Biochemist: Which surface of the target does this antibody Fv cover?

Structural biologist: A helix, the neighbouring strands and loops, and the amino terminus of a GYD domain superfamily protein from the PVC group. Every structure and outcome here comes from computational prediction, with no assay behind it.

Biochemist: The target sequence is: METFFMFGKYSSDALKKISPERTRKVISTIQKLGGRVKSVYALLGNNDLVFIVSLPNAAQATIASIALTKMTGISFTTSPAIPVDQFDRLFNKYN

The starting heavy chain (HC) and light chain (LC) are: VH: QVQLVQSGGGLVKPGGSLRLSCAASGFLKNIPYMSWIRQAPGKGLEWVSDIDKNSDEIEYADFVKGRLTISRDNVKNSMYLHMNSLRVEDTAVYYCARSGVGLDVWGQGTLVTVSA VL: EIVMTQSPGTLSLSPGETATLSCRASQMDIIYKLAWYQQRRGQAPRLLIYGVDDRATDTPDRFRGSGSGTDFILTISRLEPEDFAVYYCQYQNANSSTFGQGTKLEIK

Predicted structure:
């Protein structure tokens, strides 16, 4: 599975609809796409939250970003991520 | 439509080893997560282990650590449970399952009996 | 480790009645999955409900899941003879999965 960081910004309307039920529906949506939610954090700064998810590939991550934006009204910016030790191994391979 | 067909069960003495197999009718590489579940005779269901499609995400129940090992071979379309240092309390029917929105596809079950 | 407690252990009812089965988690997680399974005698379990309240494929609409936090309910309306079986809940968080001990639904 590949790891994605899904950074979200609330709209004014999305702020009014914060609930545990919305989080459960996000989790269900990720599961239907063949993934799992690893973590969720509320953030300070430019983004308001992040979902850390496992998904099969970038195509499923694209679908997840669109589906969650439509469902929640939260604007998602999604980044693929790899563990730092994996990054270091890849860097050593090309040195 | 995915089907899971199990094999490899049987009778083994305490301390023995066994490998359970779970063959998928479709391409296993397209199944993100697979699971093992067991059920002792007359008892409830007990989760054993999960594995992702690349074998990068592997989890075990606390009782399993060090004795049972999950693996999958996407080329052979098979998942395995490698069982070592078996105890009488490991006697159960072992199920493999696809782990999607829940455990939505189950194998037929394989009986493992650990008896002196 | 999470403990899932189901109640009652056994429920004796007649066809046509409504069954209410409970499942309680020993802790509350923000990220979790809750599912319900049916197991008829001599068969593998089958998925009924996922995501607390979503019916799986081929689950009749008389099966309904509900709940939140640590308390979850499976309601089976208009019981049919094939519904007399054992029911398990499953709670899954990021690192682990736990089944309840089961509720046997038997004919009165």

Structural biologist: Numbering runs sequentially along each chain, without an antibody scheme. Binder residues carry HC or LC; all others belong to the target.

Biochemist: HC Glu57, in CDR-H2, hydrogen-bonds to Ser54. Does HC p.Glu57Phe hurt binding?

Structural biologist: Yes, it hurts predicted binding badly. The ring rests against Met1 and Lys38, but the hydrogen bond is gone. A carboxylate probably suits this spot between a hydroxyl and a lysine better.

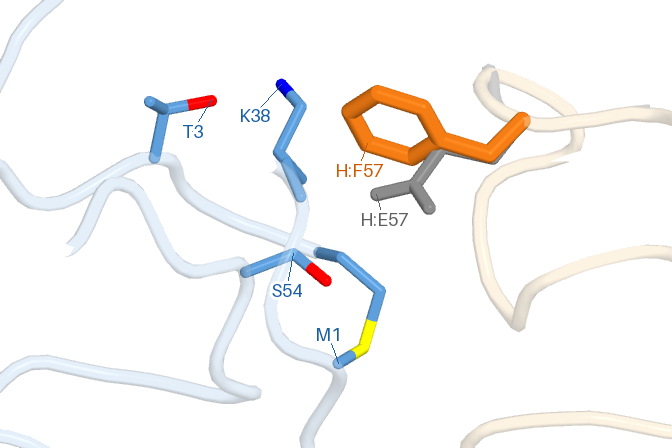
HC p.Glu57Phe near Met1, Lys38 and Ser54, with the old side chain gray, the new one orange and target residues blue. Throughout, dashed lines are the polar contacts of just the one model drawn; the text goes by what most predictions agree on, which may be fewer bonds.

Biochemist: HC Asp50 forms a salt bridge with Arg36, while LC Ile30, in CDR-L1, grazes Thr23, Ile27 and Val40. Any binding penalty from HC p.Asp50Met with LC p.Ile30His?

Structural biologist: Yes, a large predicted penalty. Neither new residue makes much contact. Arg36 finds other partners, including HC Glu57 and HC Glu59, but loses its bonds to HC Asp50 and HC Ser99. That disruption may be the cost, though the histidine could contribute.

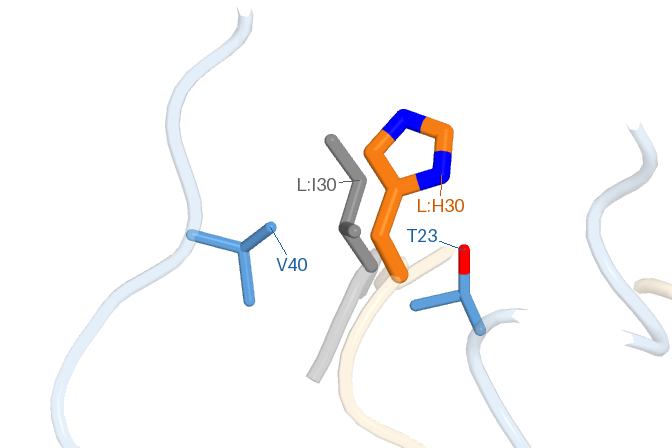
LC p.Ile30His beside Thr23 and Val40.

Biochemist: LC Ile31 sits against Ile27, Val37, Ser39 and Val40, and LC Asp53, in CDR-L2, pairs with Arg24. With LC p.Ile31Trp and LC p.Asp53Gln, would binding get stronger?

Structural biologist: No, it is predicted to weaken instead. Tryptophan keeps only Ile27 and Val37, and glutamine hardly reaches Arg24. An oversized ring, the missing salt bridge or both could be responsible.

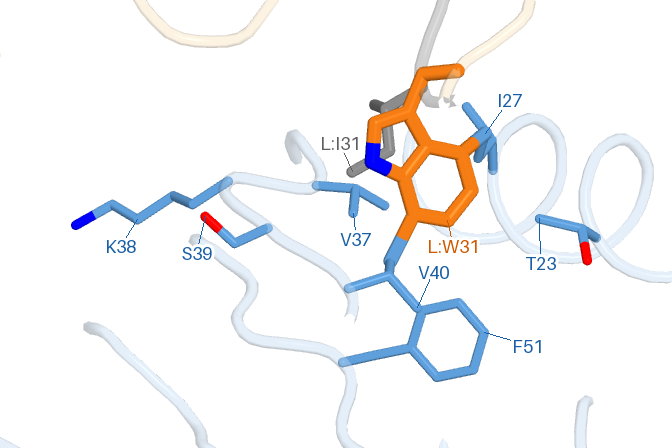
LC p.Ile31Trp among Ile27, Val37, Ser39 and Val40.

Biochemist: HC Ser99, in CDR-H3, hydrogen-bonds to Arg36. Describe what HC p.Ser99Asp does to predicted affinity.

Structural biologist: It holds steady. A salt bridge replaces the hydrogen bond, but Arg36 already has HC Asp50, so another acid may only just repay the cost of shedding its water.

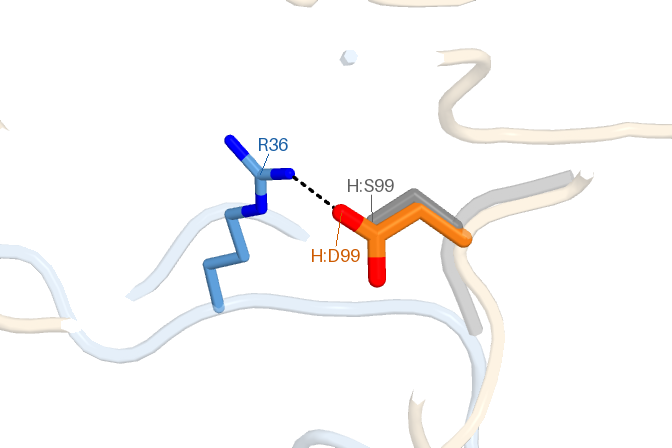
HC p.Ser99Asp next to Arg36.

Biochemist: HC Pro32, in CDR-H1, lies against Met1 and Gly34. Does HC p.Pro32Ser hurt binding?

Structural biologist: No, predicted binding is essentially unchanged. Serine keeps both contacts and hydrogen-bonds to the Gly34 backbone, while HC Lys53 loses its bond to the Pro56 backbone. Gain and loss may cancel.

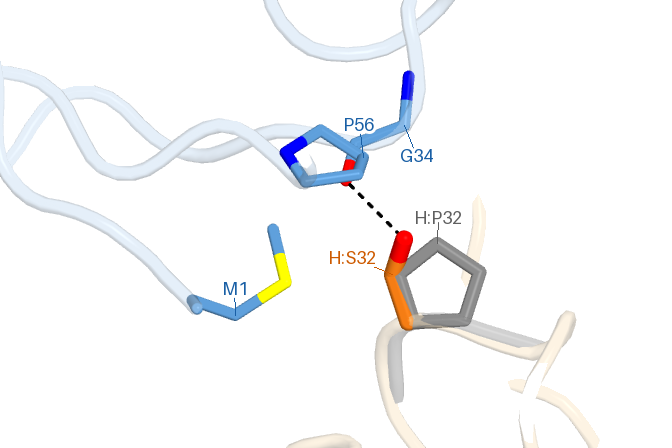
HC p.Pro32Ser with Met1, Gly34 and Pro56.

Biochemist: HC Tyr33 leans on Met1 and Arg36, and HC Glu57 bonds to Ser54. Any penalty from HC p.Tyr33Phe plus HC p.Glu57Arg?

Structural biologist: Yes, a severe predicted one. The mutant cannot be placed reliably on the target, so its contacts are unknown. Reversing a charge near Arg36 and Lys38 is plausibly unfavorable, but I cannot separate that from losing the tyrosine hydroxyl.

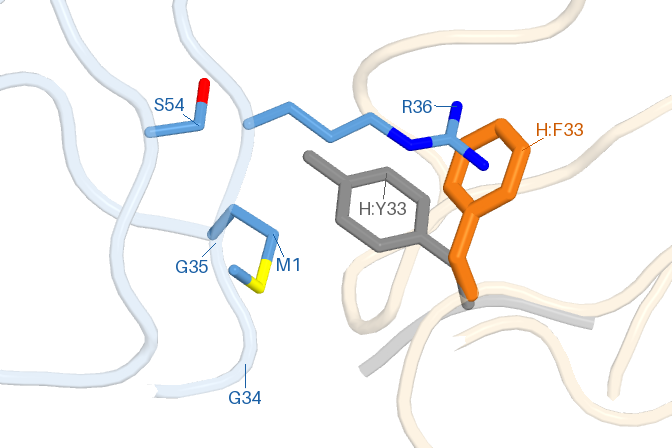
HC p.Tyr33Phe, overlaid on the template's pose, near Met1, Gly35 and Arg36.

Biochemist: HC Pro32 contacts Met1 and Gly34, and LC Ala94, in CDR-L3, just brushes Lys38. Would HC p.Pro32Ala with LC p.Ala94Met strengthen binding?

Structural biologist: No, modelled binding weakens. Both positions touch much the same residues as before, although HC Lys53 slips off Pro56. The contacts do not clearly explain this result.

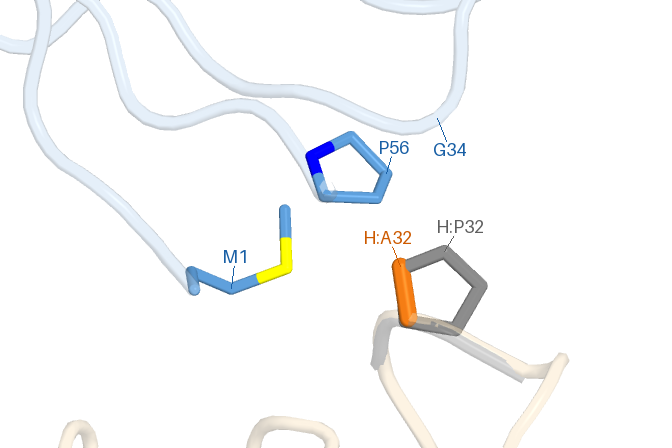
HC p.Pro32Ala beside Met1, Gly34 and Pro56.

Biochemist: HC Asn54 has marginal contact with Met1, as LC Tyr32 does with Arg24 and Ile27. How does predicted affinity respond to HC p.Asn54Arg and LC p.Tyr32Lys?

Structural biologist: It falls. The arginine forms a salt bridge with Glu2 and LC Ala94 settles against Lys38, but the new lysine stays peripheral and HC Lys53 loses its bond to Pro56. Two extra positive charges may be unwelcome on this basic surface.

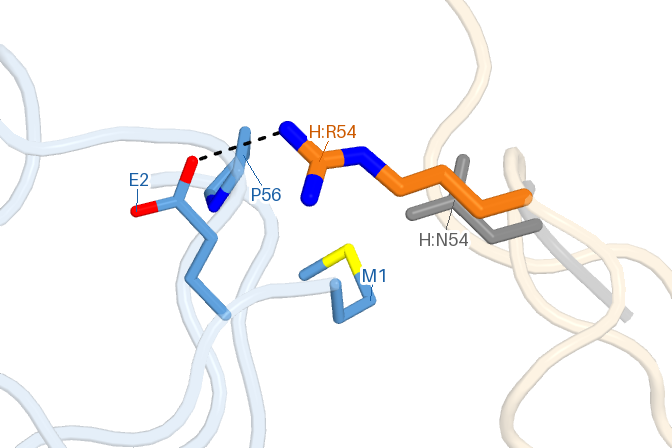
HC p.Asn54Arg near Met1, Glu2 and Pro56.

Biochemist: HC Glu57 bonds to Ser54, and LC Ile31 spans Ile27, Val37, Ser39 and Val40. Do HC p.Glu57Gln and LC p.Ile31Glu together hurt binding?

Structural biologist: Yes, predicted binding suffers greatly. Glutamine preserves the Ser54 bond, while the new glutamate bonds to the Val40 backbone and leaves Ile27 and Val37. A charge on that greasy patch probably costs something, and neutralizing HC Glu57 may too.

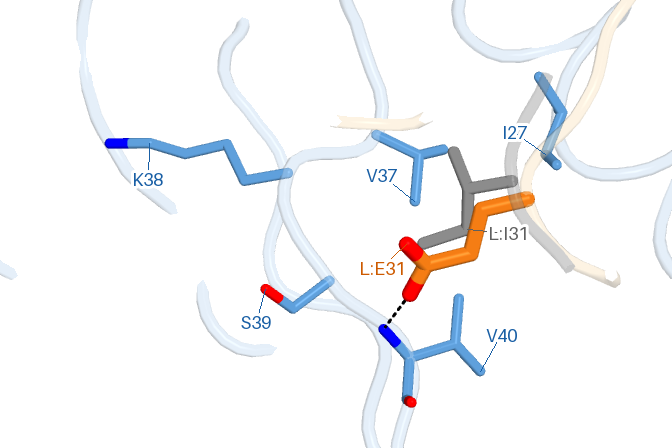
LC p.Ile31Glu among Ile27, Val37, Ser39 and Val40.

Biochemist: HC Asn54 scarcely reaches Met1, and LC Ile31 covers that same patch. Any penalty from HC p.Asn54Asp with LC p.Ile31Leu?

Structural biologist: None; it's a predicted bonus, and this mutant replaces the starting design as the template. Aspartate hydrogen-bonds to the Met1 backbone, and leucine retains the isoleucine's contacts. LC Ala94 also meets Lys38, while HC Lys53 loses its bond to Pro56. An acid may suit the amino terminus, or leucine may fit better; neither change is isolated.

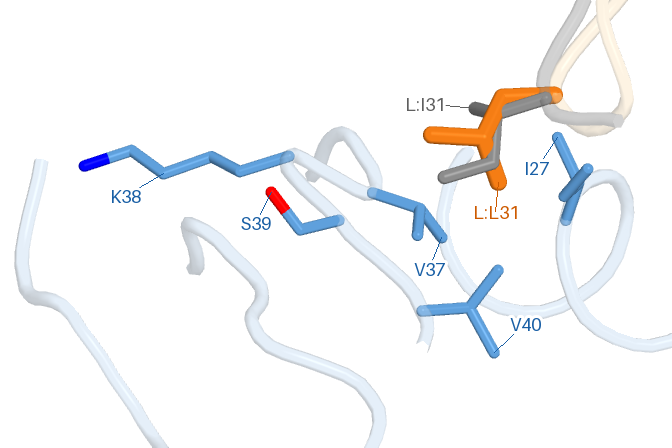
LC p.Ile31Leu among Ile27, Val37, Ser39 and Val40.

Biochemist: In this template, LC Lys33 of CDR-L1 touches Ile27 and Gln31 and lies close to Arg36. If the binder carried LC p.Lys33Gln, would binding get stronger?

Structural biologist: Yes, it is predicted to get stronger, and the change joins the template. Glutamine lies against Arg24 and Ile27, hydrogen-bonding to Ser28 and the Arg24 backbone. LC Asp54 gains a salt bridge with Lys25 and the LC Ala94 backbone bonds to Arg36, although LC Leu31 leaves Ile27 and Val37. The likely benefit is trading repulsion from Arg36 for a neutral amide that both donates and accepts hydrogen bonds.

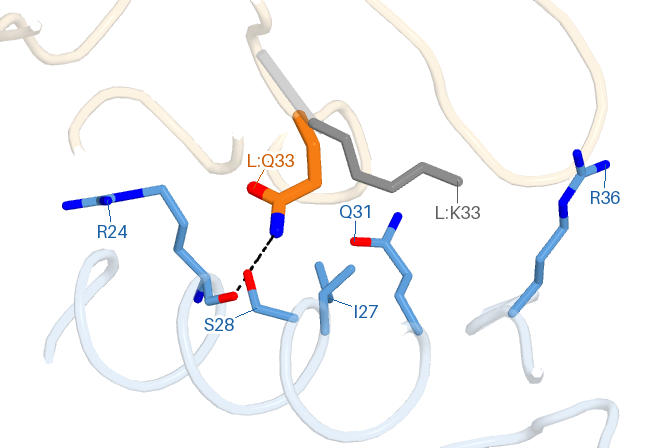
LC p.Lys33Gln with Arg24, Ile27, Ser28, Gln31 and Arg36.

Biochemist: HC Tyr33 now covers Met1, Gly35 and Arg36, and LC Leu31 touches Ser39 and Val40. Describe predicted affinity after HC p.Tyr33Asp and LC p.Leu31Phe.

Structural biologist: It falls sharply, and no trustworthy binding arrangement emerges. Removing the tyrosine's broad packing surface or crowding the target strand with phenylalanine could do that, but both are guesses.

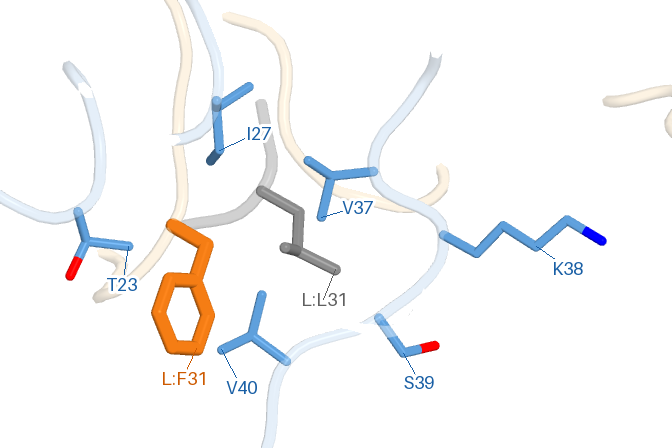
LC p.Leu31Phe near Ile27, Val37, Ser39 and Val40.

Biochemist: LC Ile30 now rests on Pro20 and Thr23. Does LC p.Ile30Leu hurt binding?

Structural biologist: No, computed binding is about the same, so the template keeps isoleucine. Leucine makes the same contacts, suggesting that this end of the helix accepts either shape.

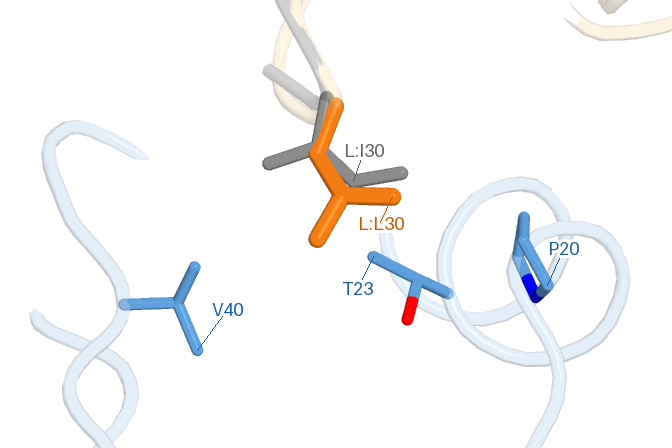
LC p.Ile30Leu beside Pro20, Thr23 and Val40.

Biochemist: HC Asp52 touches Met1 and hydrogen-bonds to its backbone, while LC Leu31 meets Ser39 and Val40. Any penalty from HC p.Asp52Trp with LC p.Leu31Thr?

Structural biologist: Yes, a heavy predicted penalty. Tryptophan contacts Met1 and Pro56 without the hydrogen bond, and HC Pro32 and HC Lys53 come away from Met1. Threonine loses Val40. Bulk probably disturbs the cluster around the amino terminus, though reduced LC packing may share the blame.

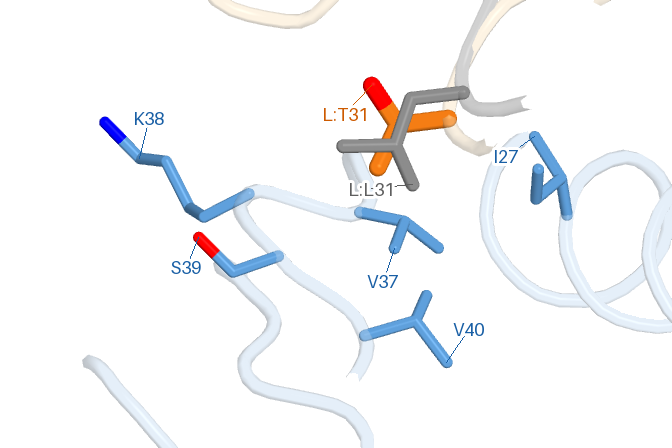
LC p.Leu31Thr near Val37, Ser39 and Val40.

Biochemist: HC Ser99 still hydrogen-bonds to Arg36. Would HC p.Ser99Tyr make binding stronger?

Structural biologist: No, it is expected to weaken. Tyrosine lies against Arg36 without that bond, LC Ala94 stops packing there, and CDR-L1 contacts shift. Since aspartate is tolerated, this position seems to prefer a small polar partner for the arginine.

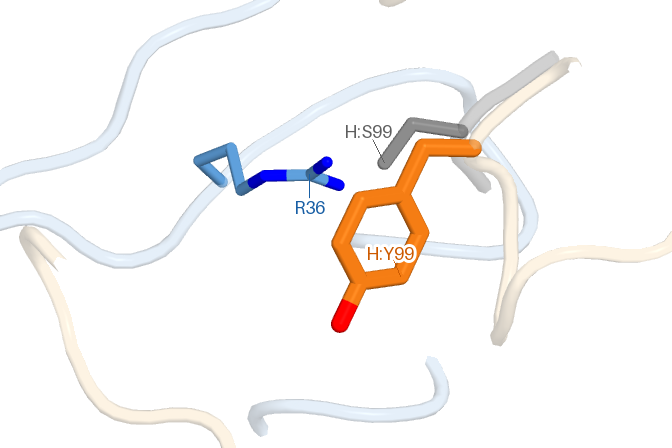
HC p.Ser99Tyr next to Arg36.

Biochemist: HC Asn30, in CDR-H1, has no consistent contact with the target. What happens to predicted affinity with HC p.Asn30Asp?

Structural biologist: It holds steady. Aspartate finds no partner either, so its charge is presumably too distant to matter.

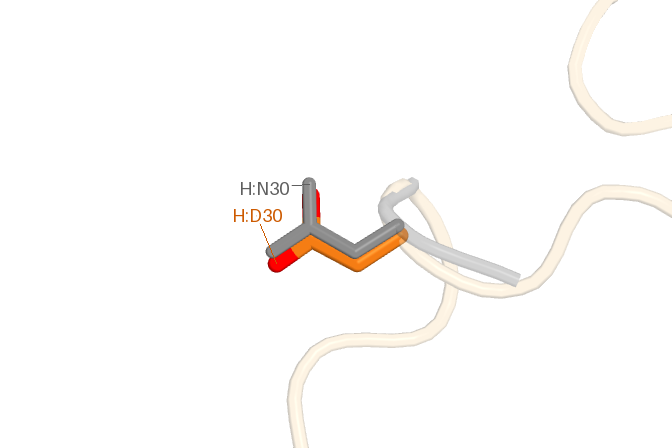
HC p.Asn30Asp, with no target residue close enough to draw.

Biochemist: LC Asp53 now forms salt bridges with Arg24 and Lys25. Does LC p.Asp53Glu hurt binding?

Structural biologist: No, modelled binding is essentially unchanged. Both bridges persist, probably because these flexible side chains accommodate the extra length.

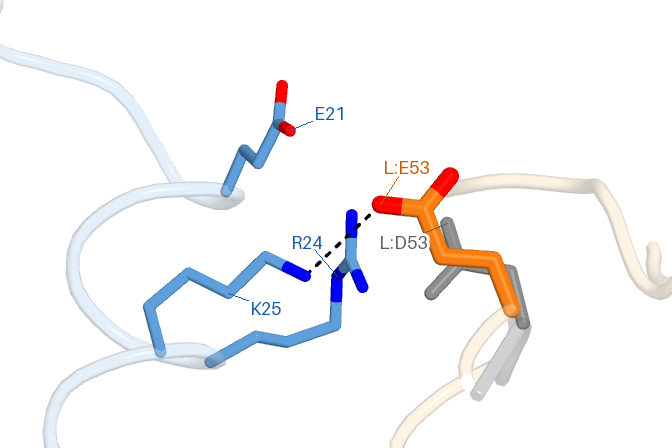
LC p.Asp53Glu with Glu21, Arg24 and Lys25.

Biochemist: The template retains LC Asp53 and those bridges, then. Any penalty from LC p.Asp53Trp?

Structural biologist: None predicted, and no bonus either. The ring lies across Glu21, Arg24 and Lys25. LC Leu31 regains Ile27 and Val37, while LC Ile30 leaves Pro20 and Thr23. New packing may offset the lost salt bridges.

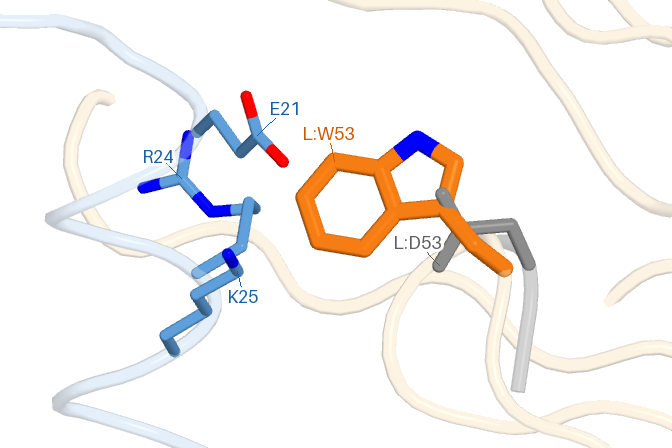
LC p.Asp53Trp with Glu21, Arg24 and Lys25.

Biochemist: Which design comes out best overall?

Structural biologist: The template carrying HC p.Asn54Asp, LC p.Ile31Leu and LC p.Lys33Gln. Its predicted binding is far better than the starting design's, and its interface is confidently modelled. Its sequence is: VH: QVQLVQSGGGLVKPGGSLRLSCAASGFLKNIPYMSWIRQAPGKGLEWVSDIDKDSDEIEYADFVKGRLTISRDNVKNSMYLHMNSLRVEDTAVYYCARSGVGLDVWGQGTLVTVSA VL: EIVMTQSPGTLSLSPGETATLSCRASQMDILYQLAWYQQRRGQAPRLLIYGVDDRATDTPDRFRGSGSGTDFILTISRLEPEDFAVYYCQYQNANSSTFGQGTKLEIK

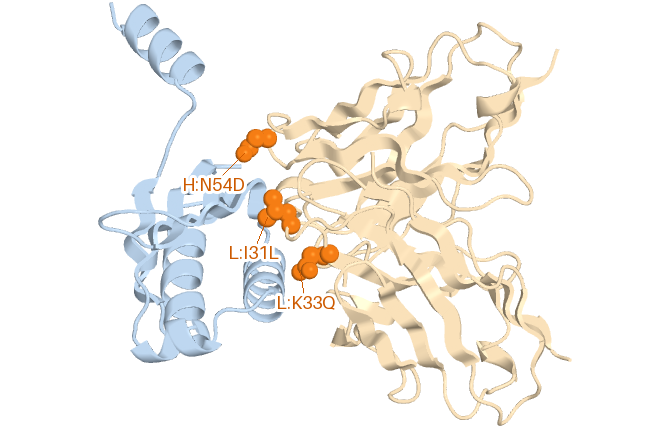
The whole final complex, with the target pale blue, the binder pale orange and side chains that differ from the start as orange spheres.

Biochemist: So what does this target want from a binder?

Structural biologist: The predictions favor acidic and neutral polar partners placed directly against its basic face. The clearest case is glutamine at LC 33, bonding to the helix where lysine sits near a like charge. Around Arg36, they favor keeping HC Asp50, HC Tyr33 and a small polar residue at HC 99. HC Glu57 serves Ser54 and, in the final design, Lys38. HC Asp52 and HC Asp54 hold the Met1 backbone, and a medium aliphatic residue at LC 31 covers Ser39 and Val40. The preferences at HC 33, 50, 52 and 54 and LC 31 are less certain because they rest on paired changes.

There is some latitude at HC 30, HC 32, LC 30 and LC 53, and a new salt bridge is no guarantee of improvement. The predictions argue against aromatic rings at HC 57 and HC 99 and, more tentatively, against added positive charge, bulk at HC 52, and aromatic or polar residues at LC 31.